# Substitutions in a minibinder against a Nostocales aspartic protease

The starting design was a 74-residue minibinder with three helices and one strand, directed at a retroviral-like aspartic protease family protein from Nostocales.

Target sequence: MLRIYETEALVDTGAVRTVLPMSIALELGLRIRGQQIAQYANGNEESIGVTEPVIIELVGREITEATLVTGNIVLIGQTVLETLDLLVDCRNQRLLPNPEHPNYPVMRI

Starting binder: QSIIERVRSGELPGAVAAPVRLRAPAPPGALREAFRSMMELYERTAREAERSPEARRYLLEIGEALVAFARKHQ

A model of the two together, with the target as the first chain:
């Protein structure tokens, strides 16, 4: 039995890690398995909970990844975009598969 | 007013909104989660108990509470 939550996420190429609001983590029943000290661009630091891995489905592709718990919207980070091999098309406001390999994700290691 | 609405209106040109589906396994149940939390606390306390009489006292109190609970509900 899987718990499922569907929402609109912000995709921002400036974010490294994917984050979830606490409300969504609670709805999914995610446990906090660690803490991370995060430093924002203004130099402020805070301790942020890290969830157990969650399955993230985006553009028909999926990844399982631990997320940070903070904020009030779902923010998709670079690790998800790179693993799923998705490009951000800001002009048309959409995500699309990398046209070099449209039928399967490729991640450089 | 929301960040998603501002992205869609073009106010934040470096960002995109996209639908996402998040999935997690169903929780094992309230009792199972409570037991897991107690075992995690036990493990931390046990590591400290090797060096602290106070930690050993806490372990004894936890053990006594668990036994009392189990006997009450036999």
């Amino acid at each position: 039995m899987l718990r499922i939550y569907e929402t609109e996420a912000l995709v921002d190429t400036g974010a490294v890690r994917t984050v979830l609001p606490m409300s969504i983590a609670l709805e999914l029943g995610l446990r906090i398995r660690g803490q991370q000290i995060a430093q924002y661009a203004n130099g402020n630091e805070e301790s942020i909970g890290v969830t157990e891995p969650v399955i993230i489905e985006l553009v028909g592709r999926e990844i399982t990844e631990a997320t940070l718990v903070t904020g009030n919207i779902v923010l998709i980070g670079q690790t998800v975009l790179e693993t799923l091999d998705l490009l951000v098309d800001c002009r048309n406001q959409r995500l699309l598969p990398n046209p070099e390999h449209p039928n399967y994700p490729v991640m450089r290691i | 007013q929301s960040i998603i609405e501002r992205v869609r209106s073009g106010e934040l040109p470096g960002a995109v909104a996209a639908p996402v589906r998040l999935r997690a396994p169903a929780p094992p149940g309230a009792l199972r989660e409570a037991f897991r939390s107690m075992m995690e606390l036990y493990e931390r306390t046990a590591r400290e108990a090797e060096r602290s009489p106070e930690a050993r006292r806490y372990l004894l109190e936890i053990g006594e509470a668990l036994v009392a609970f189990a006997r009450k509900h036999q």

The binder's strand lay along the target's N-terminal strand, pairing backbone to backbone through binder Val16, Ala18, Val20, Leu22 and Ala24. Binder Arg21 and Arg23 added salt bridges to target glutamates. The first helix rested near target Glu8 and Leu10, and the second reached target Arg31.

All structures were computed, so every binding effect below is a prediction rather than a measurement.

## Trial 1: p.Pro28Ala and p.Glu40Arg

The p.Pro28Ala and p.Glu40Arg pair was predicted to be affinity-neutral. Neither the loop position 28 nor position 40 in the second helix held a lasting target contact, before or after. The starting design remained the running best.

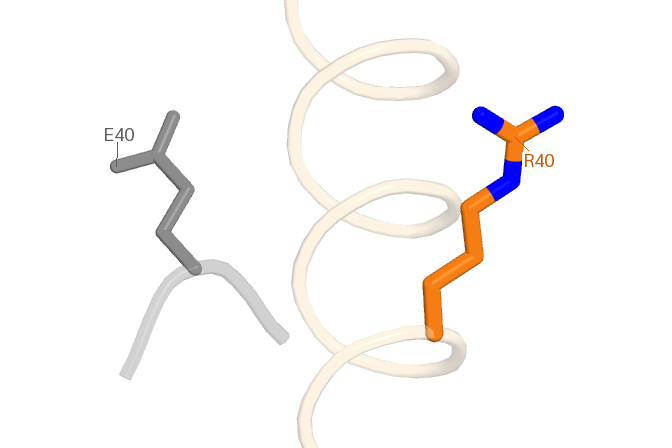
Close-up of p.Glu40Arg, old binder overlaid on the new pose, with the old side chain gray and the new orange; target residues, blue in these close-ups, are too distant to appear. Each close-up shows one of several predicted models, with close polar atoms joined by dashes; the text follows the consensus of the predictions, so the two can differ.

## Trial 2: p.Ala17Lys

When p.Ala17Lys went into the binder's strand, predicted affinity held. Alanine had only grazed the target, whereas lysine lay against target Glu8 and Leu10. The pose shifted and binder Arg8 lost its salt bridge to target Glu8, perhaps offsetting that gain. Alanine stayed.

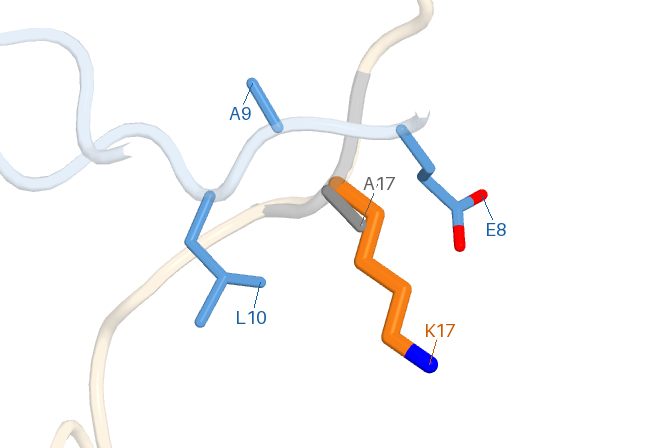
p.Ala17Lys with target Glu8, Ala9 and Leu10.

## Trial 3: p.Ala24Ile

With p.Ala24Ile installed, the design was modeled as a far superior binder. This strand position kept its backbone bond to target Arg3, while its side-chain contacts extended from target Leu28 to Leu30 and Glu52. Isoleucine suits strands and probably filled hydrophobic space that alanine left empty. This became the running best.

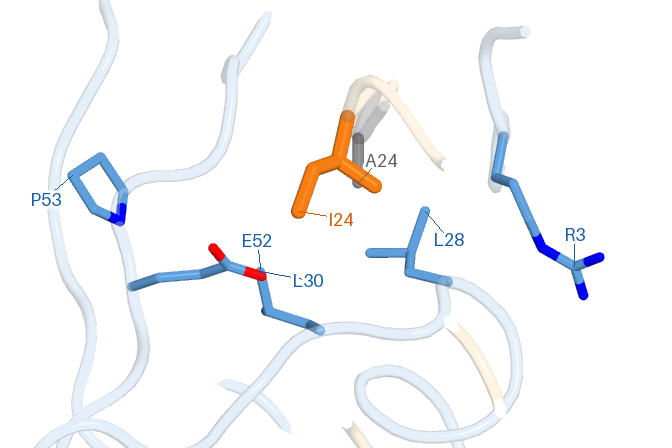
p.Ala24Ile with target Arg3, Leu28, Leu30 and Glu52.

## Trial 4: p.Arg44Glu

In the second helix, p.Arg44Glu was computed to enhance affinity, and it was carried forward. Arginine had hydrogen-bonded to target Gln35 and glutamate merely brushed it, so the local contacts did not explain the gain. Elsewhere, the first helix formed new packing: binder Ile3 against target Ala15 and Leu75, and binder Ile4 against target Ile48.

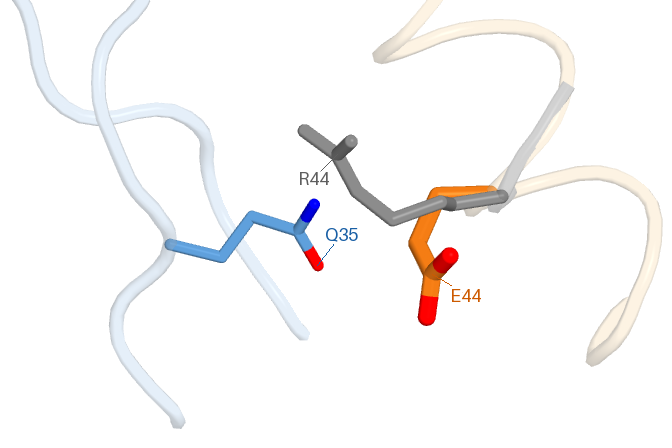
p.Arg44Glu with target Gln35.

## Trial 5: p.Ile24Pro and p.Pro25Ala

When p.Ile24Pro and p.Pro25Ala entered the strand together, predicted affinity fell sharply. Proline, which lacks an amide hydrogen, lost the backbone bond to target Arg3, along with contacts to target Leu30 and Glu52. Binder Ala25 left target Leu2 and bonded to the backbone of target Pro53 as the pose shifted. Disrupted strand pairing was a plausible cause, though neither substitution was tested alone. Both were dropped.

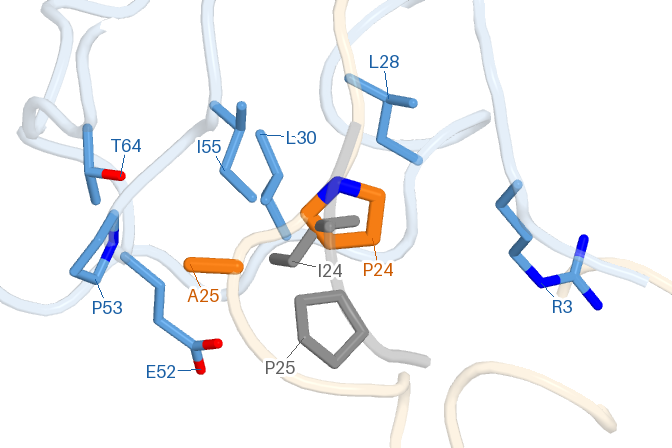
p.Ile24Pro and p.Pro25Ala with target Arg3, Leu28, Leu30 and Pro53.

## Trial 6: p.Ile3Tyr and p.Ile62Phe

Carrying p.Ile3Tyr and p.Ile62Phe, the design was predicted to be an inferior binder. In the first helix, tyrosine gave up target Leu75 and reached target Val16 and Arg17. In the third, phenylalanine touched target Met22 as isoleucine had. Either ring may have been too bulky, and neither was kept.

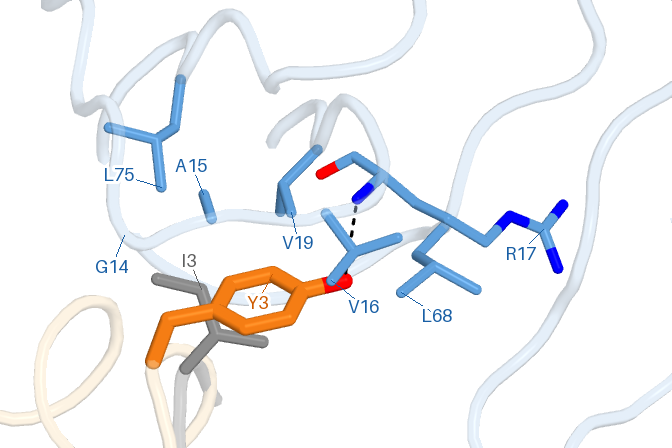
p.Ile3Tyr with target Ala15, Val16, Arg17 and Leu75.

## Trial 7: p.Leu22Ile

The strand substitution p.Leu22Ile was modeled as affinity-reducing and was discarded. The backbone bond to target Tyr5 and contact with target Leu28 survived, but the side chain traded target Ile56 for Val54. Branching nearer the backbone apparently fitted this hydrophobic site less well.

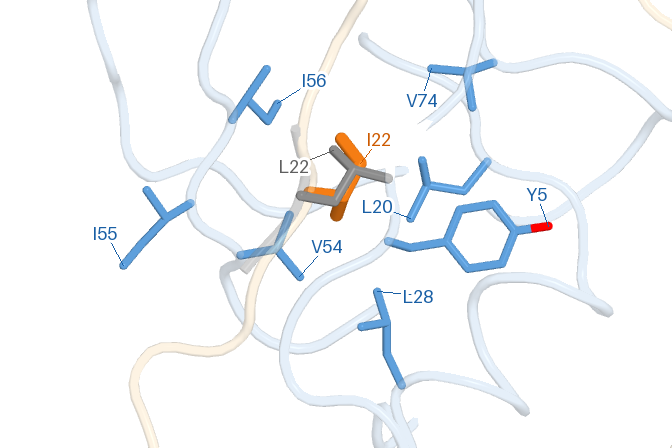
p.Leu22Ile with target Tyr5, Leu28, Val54 and Ile56.

## Trial 8: p.Ile24Gln

Introducing p.Ile24Gln lowered predicted affinity greatly. Glutamine preserved the strand pairing and hydrogen-bonded to the backbone of target Gly29, but it lost target Leu28 and Glu52, and the pose moved. A polar amide seemed a poor replacement for hydrophobic bulk, so isoleucine stayed.

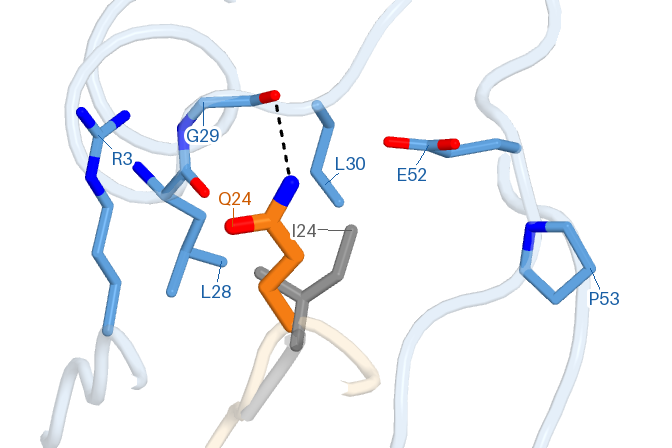
p.Ile24Gln with target Leu28, Gly29, Leu30 and Glu52.

## Trial 9: p.Glu44Leu

With p.Glu44Leu in place, the design was computed to be a much poorer binder. Leucine lost even the light contact with target Gln35, the pose shifted, and the first-helix packing from trial 4 disappeared. So small a local change hardly explained the drop. Glutamate was retained.

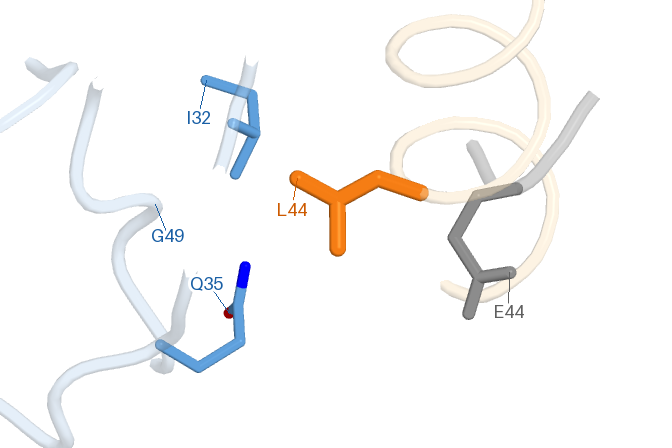
p.Glu44Leu, old binder overlaid on the new pose, with target Ile32, Gln35 and Gly49.

## Trial 10: p.Arg21Lys

The p.Arg21Lys variant was affinity-neutral in the model and was not adopted. Lysine lost the salt bridge to target Glu6 but still lay against target Ile4, Glu6 and Glu57, with the strand's backbone bond to Glu57 intact. The salt bridge appeared dispensable.

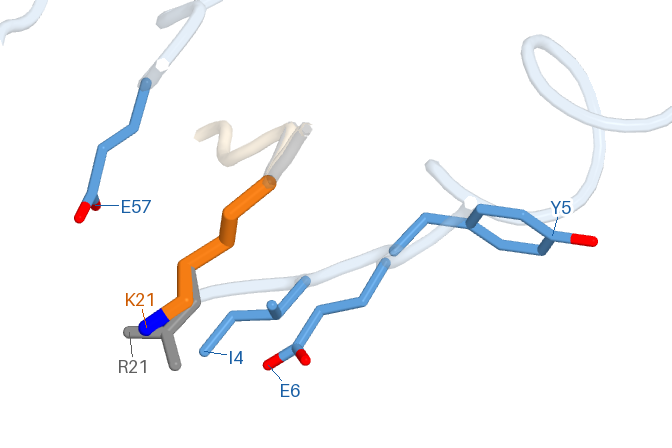
p.Arg21Lys with target Ile4, Glu6 and Glu57.

## Trial 11: p.Glu61Gln

When p.Glu61Gln was put into the third helix, predicted affinity dropped steeply. Glutamine kept the hydrogen bonds to target Thr70 and the Gly71 backbone, yet packed less against Thr70, and the first-helix packing from trial 4 was lost. The negative charge may have mattered, and glutamate stayed.

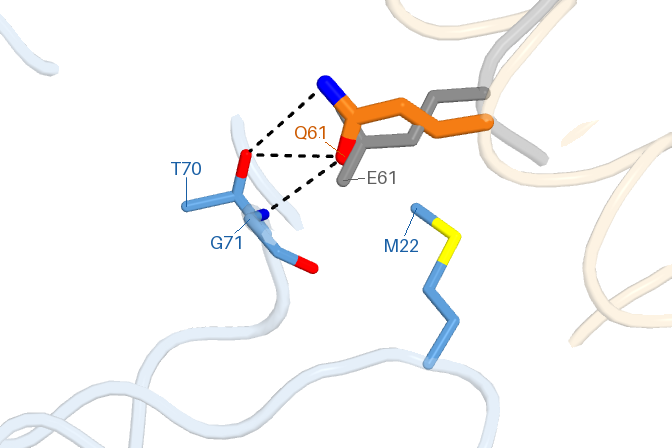
p.Glu61Gln with target Met22, Thr70 and Gly71.

## Trial 12: p.Leu22Thr

With p.Leu22Thr installed, the design was expected to be a far inferior binder. Threonine added a hydrogen bond to the backbone of target Tyr5 but no longer touched target Leu28 or Ile56. As with isoleucine, the site seemed to miss leucine's reach, and this smaller, polar residue fared worse still. Leucine remained.

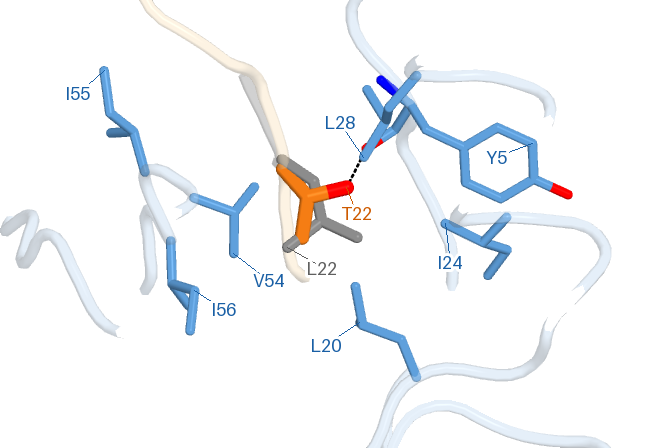
p.Leu22Thr with target Tyr5, Leu28 and Ile56.

## Trial 13: p.Tyr58Glu

In the third helix, p.Tyr58Glu was predicted to reduce affinity and was set aside. Tyrosine had rested on target Met22 and Ile48 while hydrogen-bonding to the backbones of target Gly49 and Val69. Glutamate kept only Met22 and brought its charge near target Glu46, probably adding repulsion.

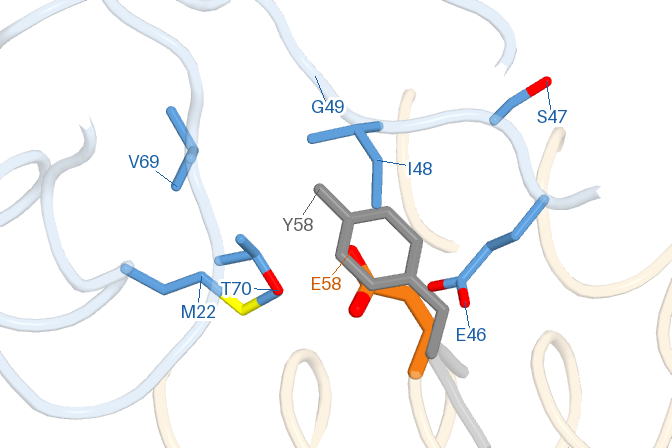
p.Tyr58Glu with target Met22, Glu46, Ile48, Gly49 and Val69.

## Trial 14: p.Leu41Tyr

When p.Leu41Tyr entered the second helix, computed affinity fell heavily. Tyrosine retained target Ile32, Gln35 and Gly49, reached target Ile48, and hydrogen-bonded to the target backbone at Ser47 and Gly49. However, the first-helix packing from trial 4 vanished, suggesting that the larger ring disturbed the wider fit. Leucine was kept.

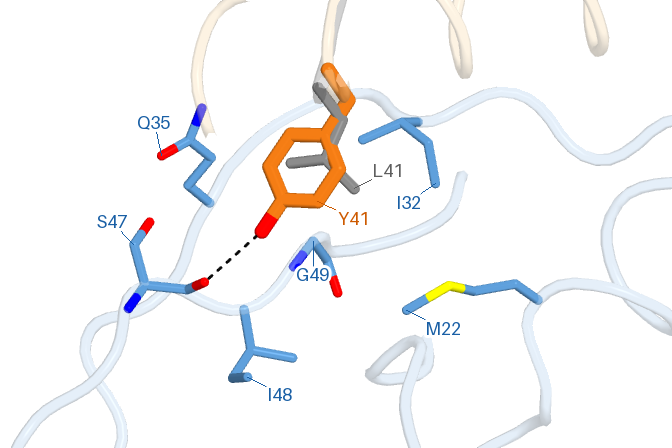
p.Leu41Tyr with target Ile32, Gln35, Ser47, Ile48 and Gly49.

## Trial 15: p.Arg21Tyr and p.Glu44Ile

With p.Arg21Tyr and p.Glu44Ile combined, the design was modeled as a much weaker binder. Tyrosine replaced the salt bridge to target Glu6 with a hydrogen bond, isoleucine lost touch with target Gln35, and the pose shifted. The result resembled p.Glu44Leu, though it could not be assigned to either substitution. Neither was retained.

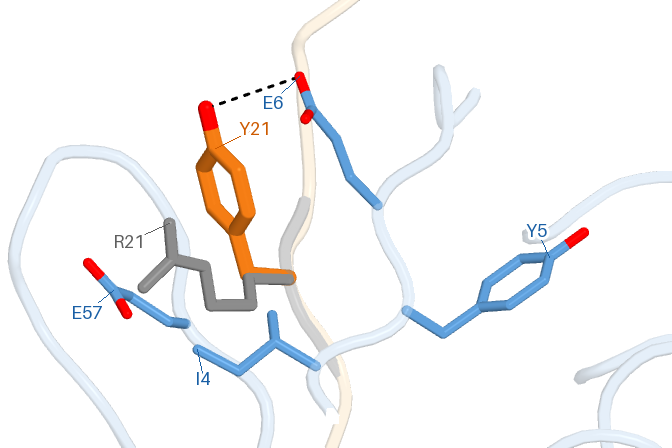
p.Arg21Tyr with target Ile4, Glu6 and Glu57.

## Trial 16: p.Glu61Lys

The charge reversal p.Glu61Lys was computed to be affinity-reducing and was dropped. Lysine kept target Met22 but lost the hydrogen bonds to target Thr70 and Gly71. Both replacements here pointed to a preference for glutamate, although the contacts did not explain why lysine cost less than glutamine.

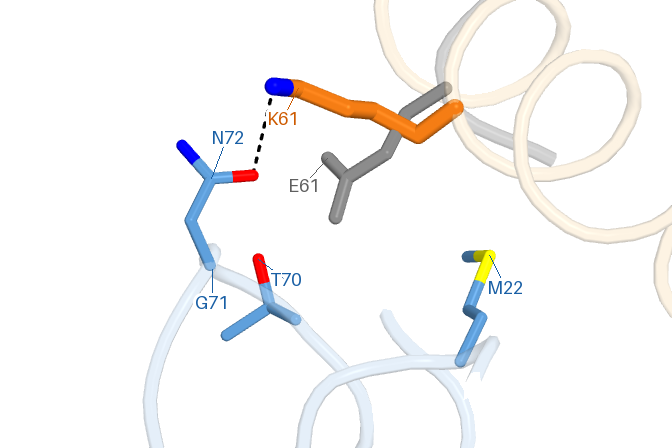
p.Glu61Lys with target Met22, Thr70 and Gly71.

## Trial 17: p.Glu5Gln

With p.Glu5Gln added to the first helix, predicted affinity held steady. Both side chains leaned on target Tyr40, a contact that apparently needed no charge, although binder Arg8 lost its hydrogen bond to that tyrosine. The running best was unchanged.

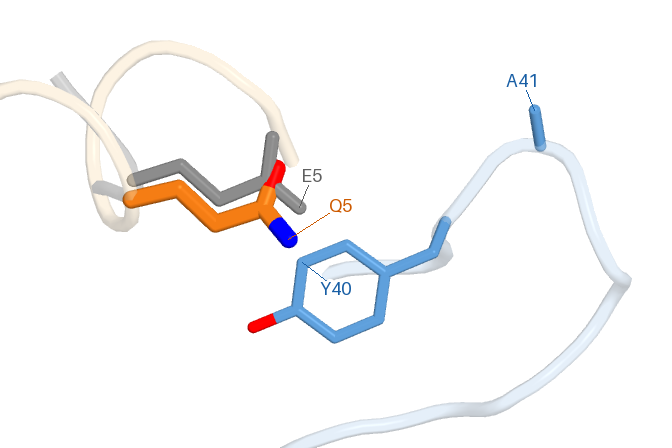
p.Glu5Gln with target Tyr40 and Ala41.

## Trial 18: p.Arg21Ile

With p.Arg21Ile installed, the design was predicted to be an equivalent binder. Isoleucine gave up target Ile4 and the salt bridge to target Glu6 but kept the backbone bond to target Glu57. As with lysine, strand pairing seemed to matter more than the salt bridge. Arginine stayed.

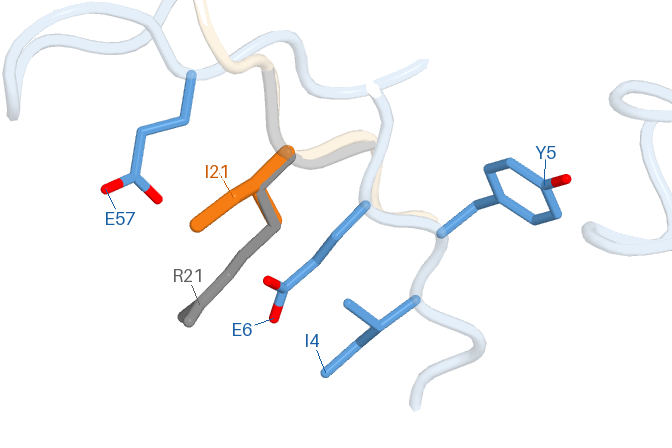
p.Arg21Ile with target Ile4, Glu6 and Glu57.

## Trial 19: p.Pro25Glu and p.Leu31Gln

The p.Pro25Glu and p.Leu31Gln pair was modeled as affinity-enhancing and became the running best. Near the strand's end, glutamate exchanged proline's contact with target Leu2 for packing and a hydrogen bond at target Met1. In the second helix, glutamine kept leucine's contact with target Arg3 and bonded to the backbone of target Glu27. Either new polar contact, or both, may have helped.

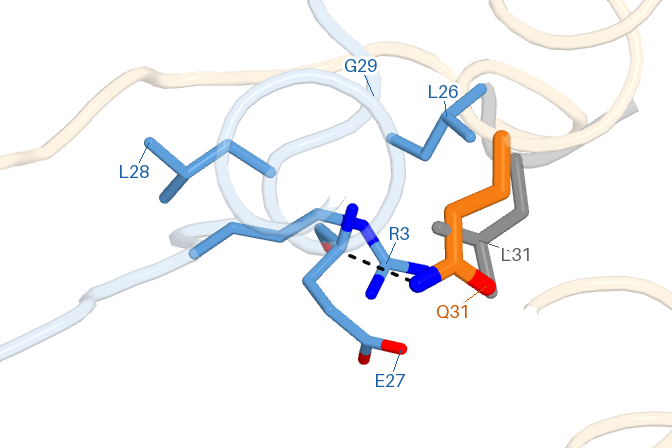
p.Leu31Gln with target Arg3, Glu27 and Leu28.

## What the target wants from a binder

The best design carried p.Ala24Ile, p.Pro25Glu, p.Leu31Gln and p.Arg44Glu. It was predicted to bind far better than the start, with a confidently modeled interface.

Final binder: QSIIERVRSGELPGAVAAPVRLRIEAPPGAQREAFRSMMELYEETAREAERSPEARRYLLEIGEALVAFARKHQ

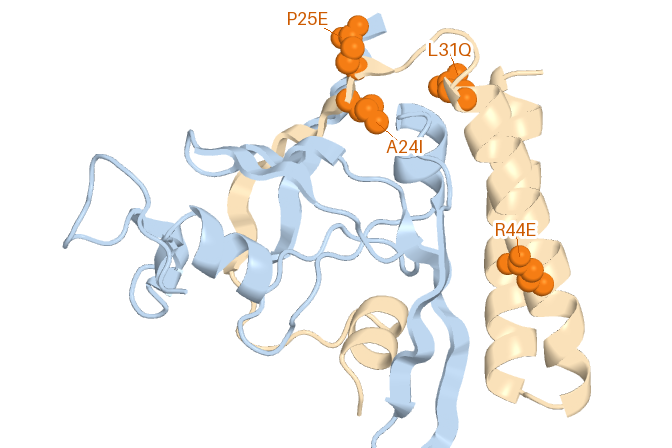
The final complex, target pale blue and binder pale orange, with side chains that differ from the start as orange spheres.

The predictions favored an unbroken binder strand along the target's N-terminal strand, with leucine at position 22 and isoleucine at 24 filling the hydrophobic patch around target Leu28. On the binder's helices they favored Leu41 against target Ile32, Tyr58 between target Met22 and Ile48, and Glu61 at target Thr70 and Gly71. Binder Glu44 was preferred for unclear reasons, and Glu25 and Gln31 were supported only as a pair. Binder positions 5, 17 and 21 tolerated the single substitutions tried.

The predictions argued against polar residues at binder positions 22 and 24, and probably proline at 24. They also disfavored tyrosine at 41, a hydrophobic residue at 44, an acid at 58 and removal of the acid at 61. Extra hydrogen bonds did not rescue variants that lost hydrophobic packing, so each new contact is best judged against what the rest of the interface gives up.